# Fitting an antibody to a HicA family toxin

How can a binder grip a surface where small nonpolar patches lie among charged side chains and exposed backbone? It must cover the former while leaving the latter with hydrogen-bond partners or water. Here that surface belongs to a type II toxin-antitoxin system HicA family toxin from Nocardiopsis, and the binder is an antibody Fv.

Target sequence: MAPLSHYPAVTGDRLIRALGKVGFVARPKRGKGGHVVLLHPDGRQAVVPVHGGRDLKRTTVRAIVEGLGMGPEELKKLL

Starting binder: VH: QVQLVQSGAEVKKPGSSVKVSCKASGYNITNQVVHWVRQAPGQGLEWIGYIMPFQDKIEYNQKFKDKATITADESTNTAYMELSSLRSEDTAVYYCARFGKSNDYWGQGTLVTVSS VL: DIQMTQSPSTLSASVGDRVTITCSASSSVGSVHWYQQKPGKAPKLLIYTTSNLQSGVPARFSGSGSGTEFTLTISSLQPDDFATYYCHQVTIDGSTFGQGTKVEVK

Folding the sequences together gives this model.
């Protein structure tokens, strides 16, 4: 797991847009929640919290990105 | 548990068509991507296409664009692939698959044999 | 449209050998996935997103690469590892498998 300090502070919407550049697509919402579910055609999934314009905690960004098999440098290239 | 069960083997004459079914259980196909892949005897894997029902999106390998038609019936939780104008070169095992990090699921395969 | 070319197509090896298989893409891809297939069975995912080991896969398997060049390595070949290996790329626009590499007994 890469160091937490290597991960940028980003909003949920910014992270969703970044991940969209590499093929992640939002699924329709089910129920009421401050999150978006993303699916890639290779079967990877992510759940991204959205708190309006507030940045996600860096621990959350790291957990999502590394759960997708990515690292902080790959994420930075997409922001 | 997640399972993909395909229709049985088919023997077809050249020029005919076949429709292979892929019934999912343990999850809702509306929310996932279903891929179709074939493998001719002694040959490698060839990707045919996918369907993404929640986006009404279907993508095809250009090689199969005029050969294959992929659909899904969400009410029966079943994906389908129809092959038209069959030729002997279409003889292969056809798989449906759901890819995933820890949950890669493949159907058992459907042998389609095209012969006179 | 992206072509995936594996090298070598066939590899003869002995138990204990270090085995390296390469996959070359015709244009840059973000990552590849590696599959193992044995006769009469569906493919089994080994490595996802270039370098991440699938759960339950032995640690002797590893993957690396970026851009157009990717590598699957088996550090010490075991009897269970004689099989055919495929690299695989997937985008929103489609997917391509490499042609396969058969690893067989020397």
């Amino acid at each position: 797991m890469a160091p937490l300090s290597h991960y940028p502070a980003v909003t949920g919407d910014r992270l969703i847009r970044a991940l969209g550049k590499v093929g992640f697509v939002a699924r329709p919402k089910r129920g009421k929640g401050g999150h978006v579910v993303l699916l890639h055609p290779d079967g990877r999934q992510a759940v991204v919290p959205v708190h309006g314009g507030r940045d996600l905690k860096r621990t959350t960004v790291r957990a999502i990105v590394e759960g997708l098999g990515m690292g902080p440098e790959e994420l930075k290239k997409l922001l | 548990q997640v399972q993909l069960v395909q229709s049985g083997a088919e023997v077809k004459k050249p020029g005919s068509s076949v429709k292979v079914s892929c019934k999912a259980s343990g999850y809702n196909i509306t929310n996932q991507v279903v891929h179709w892949v074939r493998q001719a005897p002694g040959q490698g894997l060839e990707w045919i296409g996918y369907i993404m029902p929640f986006q009404d999106k279907i993508e095809y390998n250009q090689k199969f664009k005029d050969k294959a038609t992929i659909t899904a019936d969400e009410s029966t939780n079943t994906a389908y692939m129809e092959l038209s104008s069959l030729r002997s070169e279409d003889t292969a095992v056809y798989y449906c698959a759901r890819f995933g990090k820890s949950n890669d699921y493949w159907g058992q395969g459907t042998l389609v044999t095209v012969s006179s | 449209d992206i072509q995936m070319t594996q090298s070598p197509s066939t590899l003869s090896a002995s138990v204990g050998d270090r085995v390296t298989i390469t996959c070359s893409a015709s244009s840059s891809v973000g990552s590849v996935h590696w599959y193992q297939q044995k006769p009469g069975k569906a493919p089994k995912l080994l490595i996802y997103t270039t370098s991440n080991l699938q759960s339950g896969v032995p640690a002797r398997f590893s993957g690396s690469g970026s851009g157009t060049e990717f590598t699957l390595t088996i550090s010490s070949l075991q009897p269970d590892d004689f099989a055919t290996y495929y690299c695989h790329q997937v985008t929103i626009d489609g997917s391509t498998f490499g042609q396969g590499t058969k690893v067989e007994v020397k």

The structures are computed, as is every verdict on stronger, weaker or unchanged binding; nothing is measured. HC and LC mark the binder's heavy and light chains, each numbered sequentially. Every variant is made from the parent, the best design so far.

## Variant 1

HC Y50 rests against target P41, and HC F54 against target R27, P28 and L39. What does HC Y50G/F54L do?

Prediction: Modelled affinity falls. The binder sits differently, with HC L54 meeting target H35, V47 and P49 and HC G50 making no lasting contact. Removing both rings probably undermines the original fit.

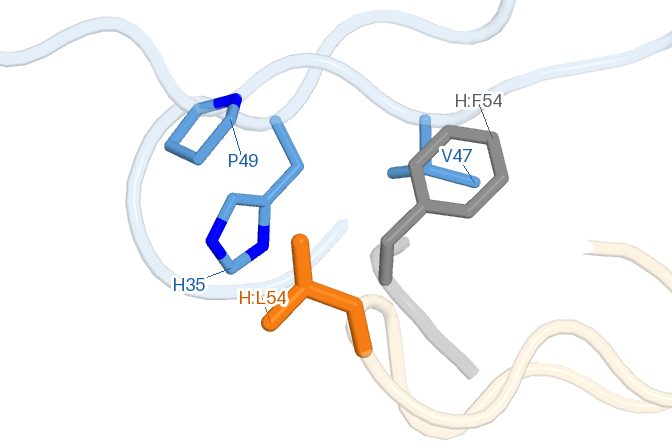
HC F54L near target H35, V47 and P49, with the old binder overlaid on the new pose, the old side chain gray, the new orange and target residues blue. Throughout, dashed lines are the polar contacts of just the one model drawn; a bond that most other predictions lack is treated as absent in the text.

## Variant 2

HC N31 contacts target R27, HC H35 hydrogen-bonds to the target P41 backbone, and HC Y50 touches that proline. How does HC N31H/H35F/Y50L fare?

Prediction: The combination is expected to be very harmful. No reliable arrangement emerges, so contacts cannot assign blame, though two partners of target P41 change together.

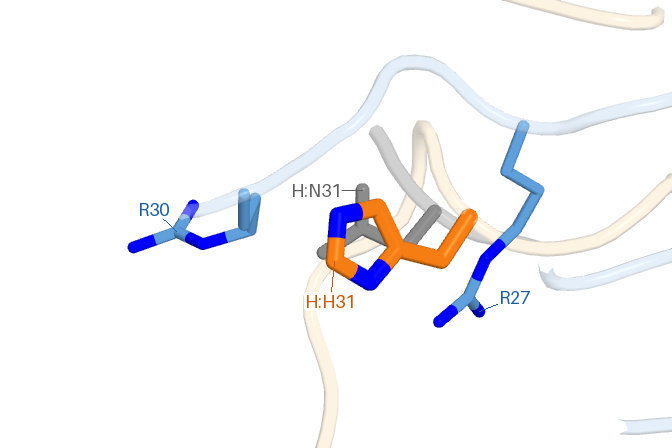
HC N31H, overlaid on the parent's pose, near target R27 and R30.

## Variant 3

HC Q32 grazes target R27, L39 and Q45. What follows from HC Q32S?

Prediction: Computed affinity holds about level, and the parent stays. Serine only brushes target L39, and LC T49 leaves target G69. The glutamine apparently contributes little.

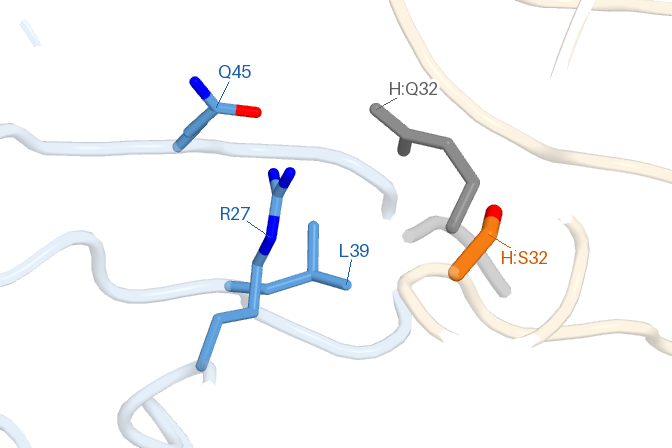
HC Q32S beside target R27, L39 and Q45.

## Variant 4

HC N31 lies against target R27 and makes a backbone hydrogen bond to it; HC K57 has no persistent target partner. What does HC N31D/K57R change?

Prediction: Modelled affinity rises, and both substitutions enter the parent. HC D31 keeps the hydrogen bond and forms a salt bridge with target R30, while HC R57 finds no partner. Charge pairing plausibly outweighs the lost contacts of HC V33 with target L39 and LC T49 with target G69, but neither substitution is tested alone.

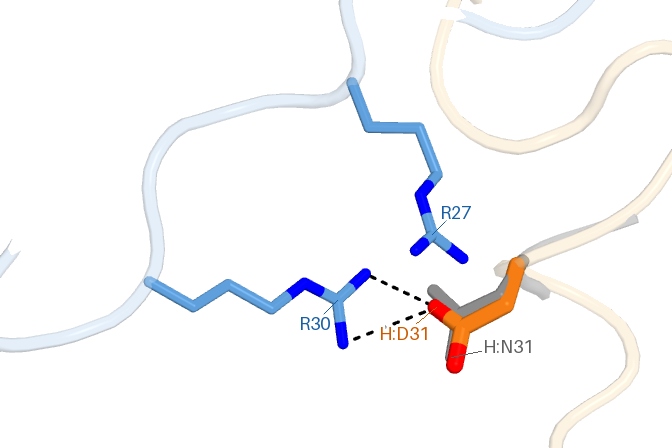
HC N31D with target R27 and R30.

## Variant 5

HC Y50 touches target P41, and LC I92 touches target G23 and P41. How does HC Y50F with LC I92M compare?

Prediction: The pair is expected to be harmless and is not kept. Both retain their contacts, and methionine adds target V25. The ring at HC 50 seems sufficient without its hydroxyl.

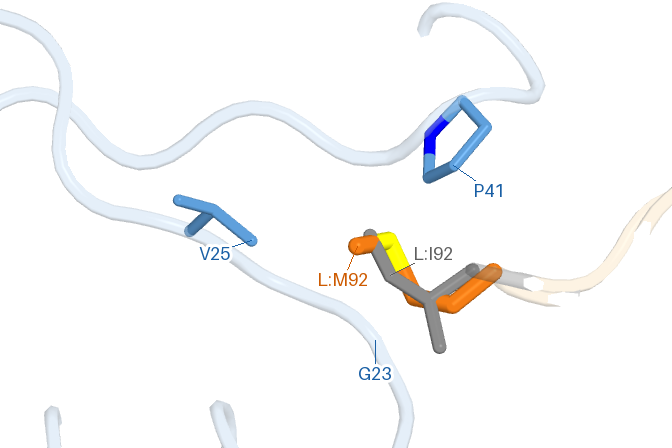
LC I92M near target G23, V25 and P41.

## Variant 6

LC S31 makes no consistent contact with the target. What happens with LC S31L?

Prediction: The substitution is computed to be helpful and is carried forward. LC L31 now lies against target R44, as does LC T49. Leucine probably covers the nonpolar stem of the arginine.

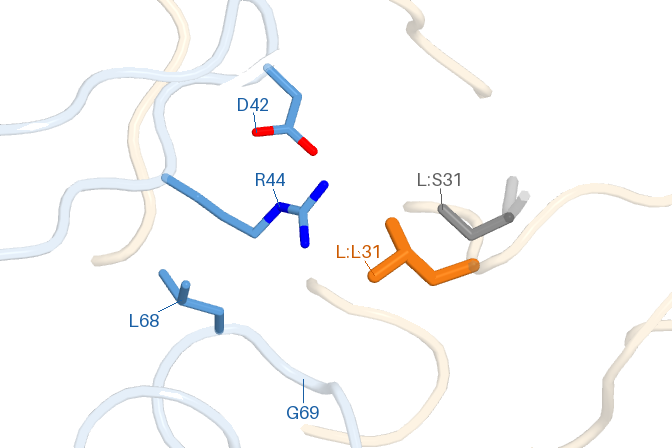
LC S31L among target D42, R44, L68 and G69.

## Variant 7

LC V90 sits against target H40, P41 and D42. What does the extra carbon of LC V90L do?

Prediction: Modelled affinity falls sharply. Leucine keeps target P41 and D42 but loses H40, suggesting that the shorter, beta-branched valine matches this space better.

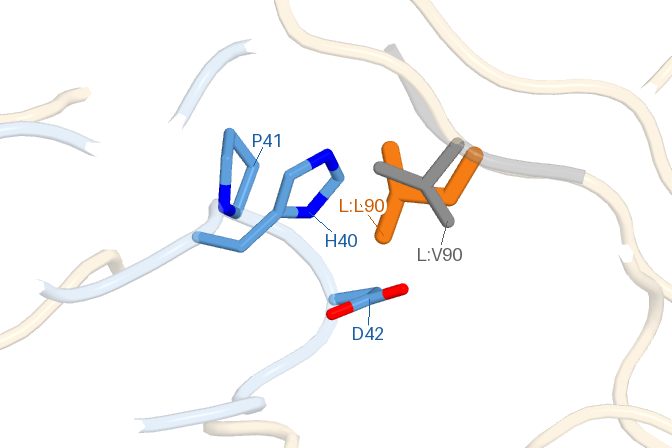
LC V90L beside target H40, P41 and D42.

## Variant 8

HC Q32 still skims target R27, L39 and Q45. What is the effect of HC Q32L?

Prediction: Computed affinity is about unchanged, so glutamine stays. Leucine finds no stable contact. LC Y48 gains packing and a backbone hydrogen bond at target R44, perhaps offsetting the lost bond from HC K101 to target G67.

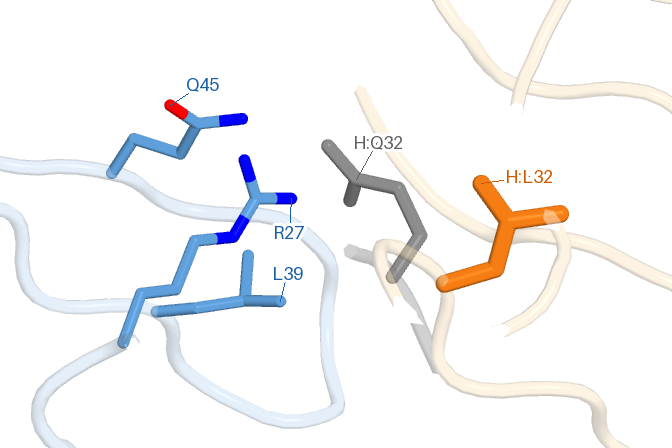
HC Q32L with target R27, L39 and Q45.

## Variant 9

HC H35 touches target P41 and hydrogen-bonds to its backbone. How does HC H35R fare?

Prediction: Arginine is expected to be very harmful. It merely grazes target P41 and D42, without the hydrogen bond. HC F99 gains target G43, but HC F54 loses target R27 and HC K101 its bond to target G67. The long, charged side chain probably cannot reproduce histidine's geometry.

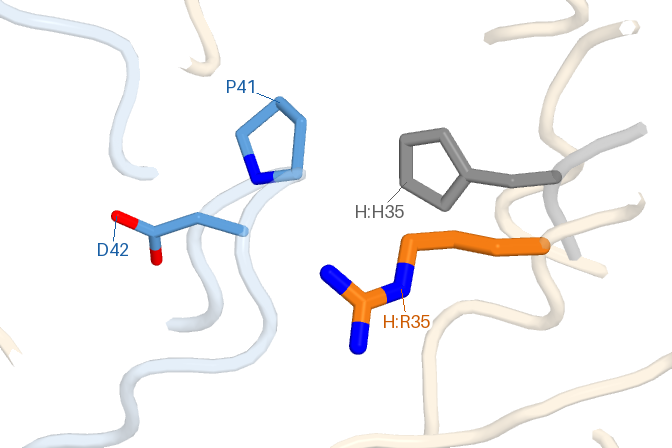
HC H35R near target P41 and D42.

## Variant 10

HC F99 leans on target D42, and HC K101 hydrogen-bonds to the target G67 backbone. What comes of HC F99H/K101Q?

Prediction: The pair is modelled as harmless, and the parent stands. Histidine keeps target D42, while glutamine touches target R44 and bonds to the backbones of Q45 and G67. The added bonds may only repay the cost of displacing water.

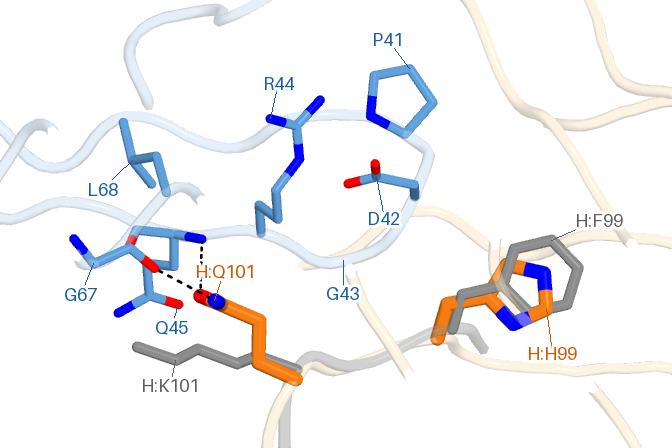
HC F99H/K101Q around target D42, R44, Q45 and G67.

## Variant 11

HC F54 spans target V25, R27, P28 and L39. What does HC F54V do?

Prediction: Computed affinity hardly moves, and phenylalanine stays. Valine keeps only target P28, and LC T49 loses target R44. HC M52 picks up target L39, which may compensate.

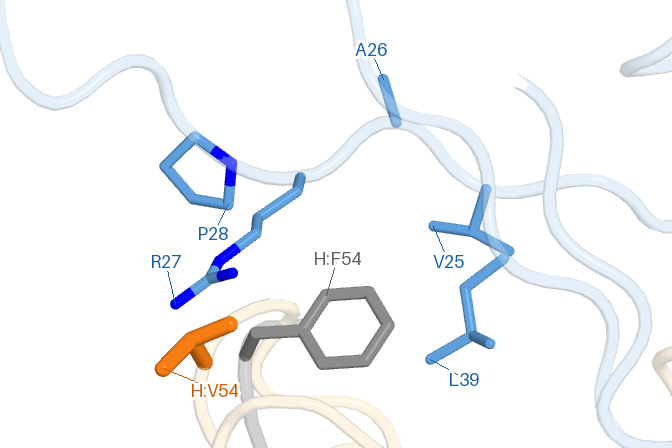
HC F54V with target V25, A26, R27, P28 and L39.

## Variant 12

HC V33 contacts target P41, HC G100 brushes target D42 and G43, and LC I92 meets target G23 and P41. What follows from HC V33L/G100V with LC I92F?

Prediction: Modelled affinity falls. HC L33 keeps target P41, and HC V100 grazes target G43. LC F92 covers target G23 and V25, but both it and HC M52 lose the proline. Three enlargements may crowd this loop; their separate effects are unknown.

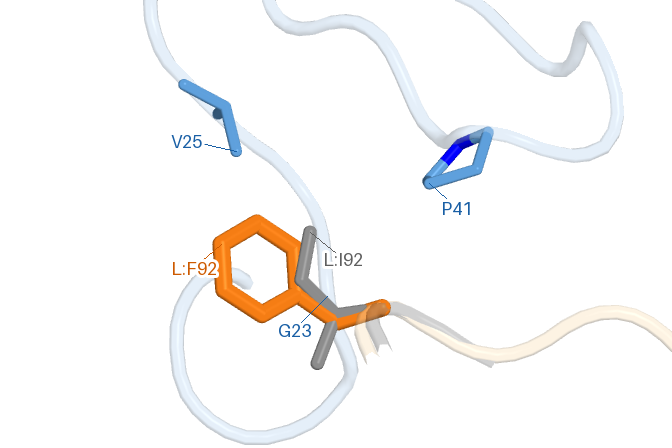
LC I92F beside target G23, V25 and P41.

## Variant 13

HC Q32 lightly touches target R27, L39 and Q45, LC N52 has no regular target partner, and LC I92 contacts target G23 and P41. How does HC Q32Y with LC N52S/I92L compare?

Prediction: The set is computed to be helpful, and all three join the parent. HC Y32 settles against target L39, LC L92 adds target V25 while keeping G23 and P41, and LC S52 remains unengaged. Broader nonpolar coverage is a likely reason, though no single substitution can be credited.

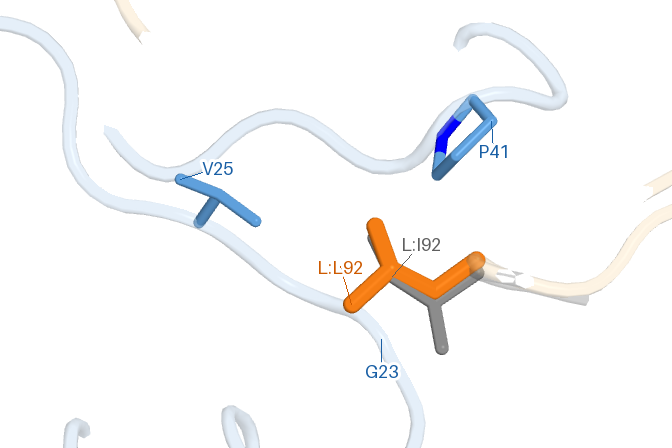
LC I92L with target G23, V25 and P41.

## Variant 14

Framework residue LC Y48 lies against target R44 and hydrogen-bonds to the backbones of target D42 and R44. What happens with LC Y48V?

Prediction: The substitution is expected to be harmless, and is not adopted. Valine keeps none of those interactions, so the contacts do not explain the result.

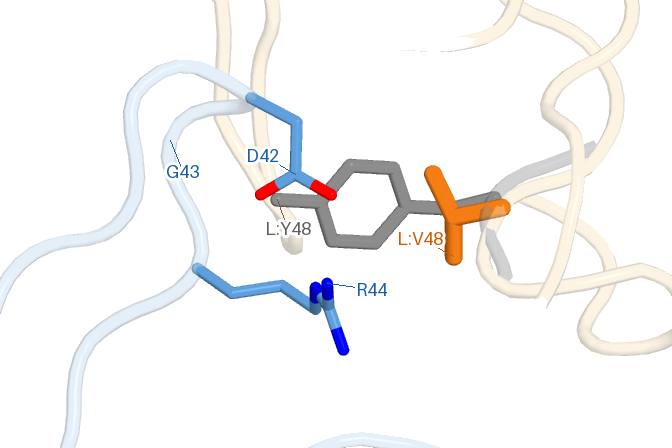
LC Y48V near target D42, G43 and R44.

## Variant 15

HC F54 covers target A26, R27, P28 and L39, and LC L92 covers target G23, V25 and P41. What does HC F54V with LC L92D do?

Prediction: Computed affinity falls steeply. Valine retains only target P28, and aspartate only target G23. Among other shifts, HC V33 and M52 replace HC Y32 at target L39, and HC D31 trades its backbone bond to target R27 for a salt bridge. Since an earlier parent tolerates HC F54V, the likelier cause is aspartate's charge beside a nonpolar patch, though it is not tested alone.

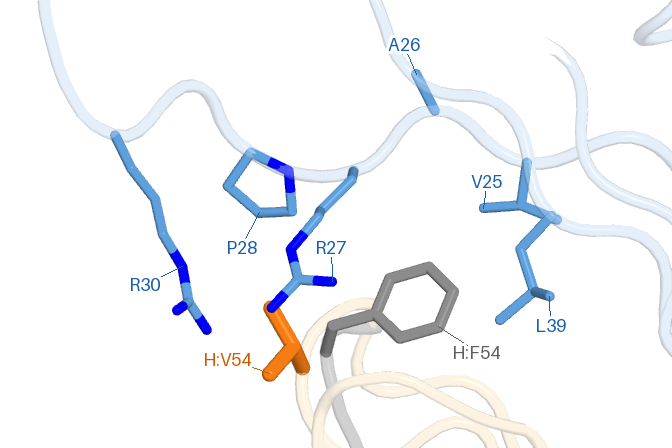
HC F54V among target A26, R27, P28, R30 and L39.

## Variant 16

HC H35 bonds to the target P41 backbone, HC F54 contacts target A26, R27, P28 and L39, and LC V90 meets target H40, P41 and D42. How does HC H35Q/F54Q with LC V90L fare?

Prediction: The combination is modelled as very harmful. HC Q35 preserves the backbone bond but not the packing, HC Q54 touches and hydrogen-bonds to target R27 alone, and LC L90 again loses target H40. LC V90L could suffice to explain the drop, given variant 7, leaving the glutamines' effects unresolved.

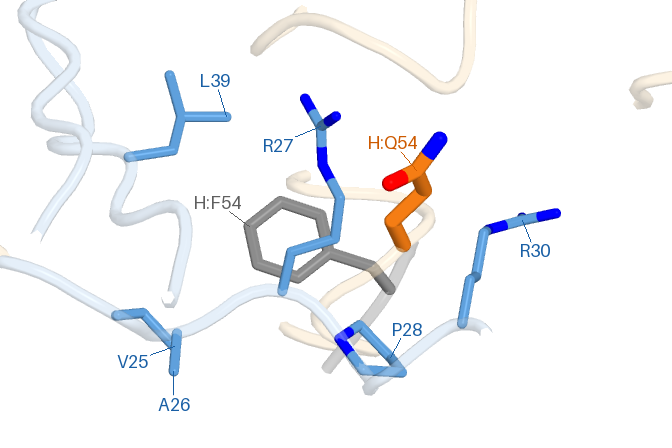
HC F54Q beside target A26, R27, P28, R30 and L39.

## The resulting design

Variant 13 is the best overall, with predicted affinity far above the start. It carries HC N31D/Q32Y/K57R and LC S31L/N52S/I92L.

Final sequence: VH: QVQLVQSGAEVKKPGSSVKVSCKASGYNITDYVVHWVRQAPGQGLEWIGYIMPFQDRIEYNQKFKDKATITADESTNTAYMELSSLRSEDTAVYYCARFGKSNDYWGQGTLVTVSS VL: DIQMTQSPSTLSASVGDRVTITCSASSSVGLVHWYQQKPGKAPKLLIYTTSSLQSGVPARFSGSGSGTEFTLTISSLQPDDFATYYCHQVTLDGSTFGQGTKVEVK

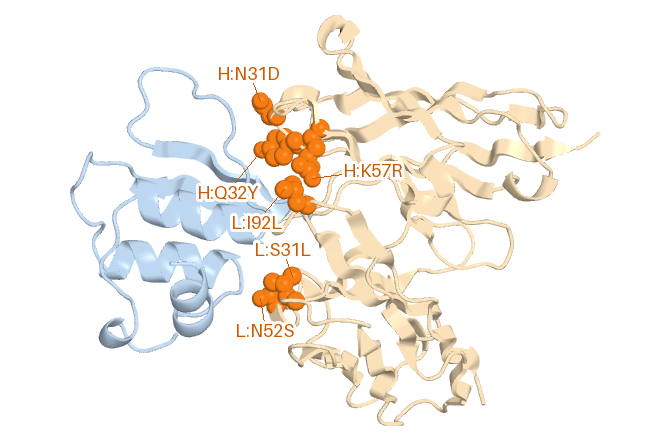
The final complex, with the target pale blue, the binder pale orange and side chains that differ from the start as orange spheres.

## What this target wants

The predictions favor a close fit around target P41 and D42. The clearest preferences are valine over leucine at LC 90 and histidine over arginine at HC 35, where a hydrogen bond reaches the proline's backbone. An aromatic ring at HC 50 and a flexible nonpolar side chain such as leucine at LC 92 appear to suit the proline too, while LC H33 hydrogen-bonds to target D42.

Around this core, they favor leucine at LC 31 against target R44. Aspartate at HC 31 facing target R30 and tyrosine at HC 32 against target L39 also look useful, on evidence from combinations. HC 54, 99 and 101 and LC 48 tolerate some change.

The predictions argue against adding bulk around target P41, placing charge at HC 35 or LC 92, and removing the rings at HC 50 and 54 together.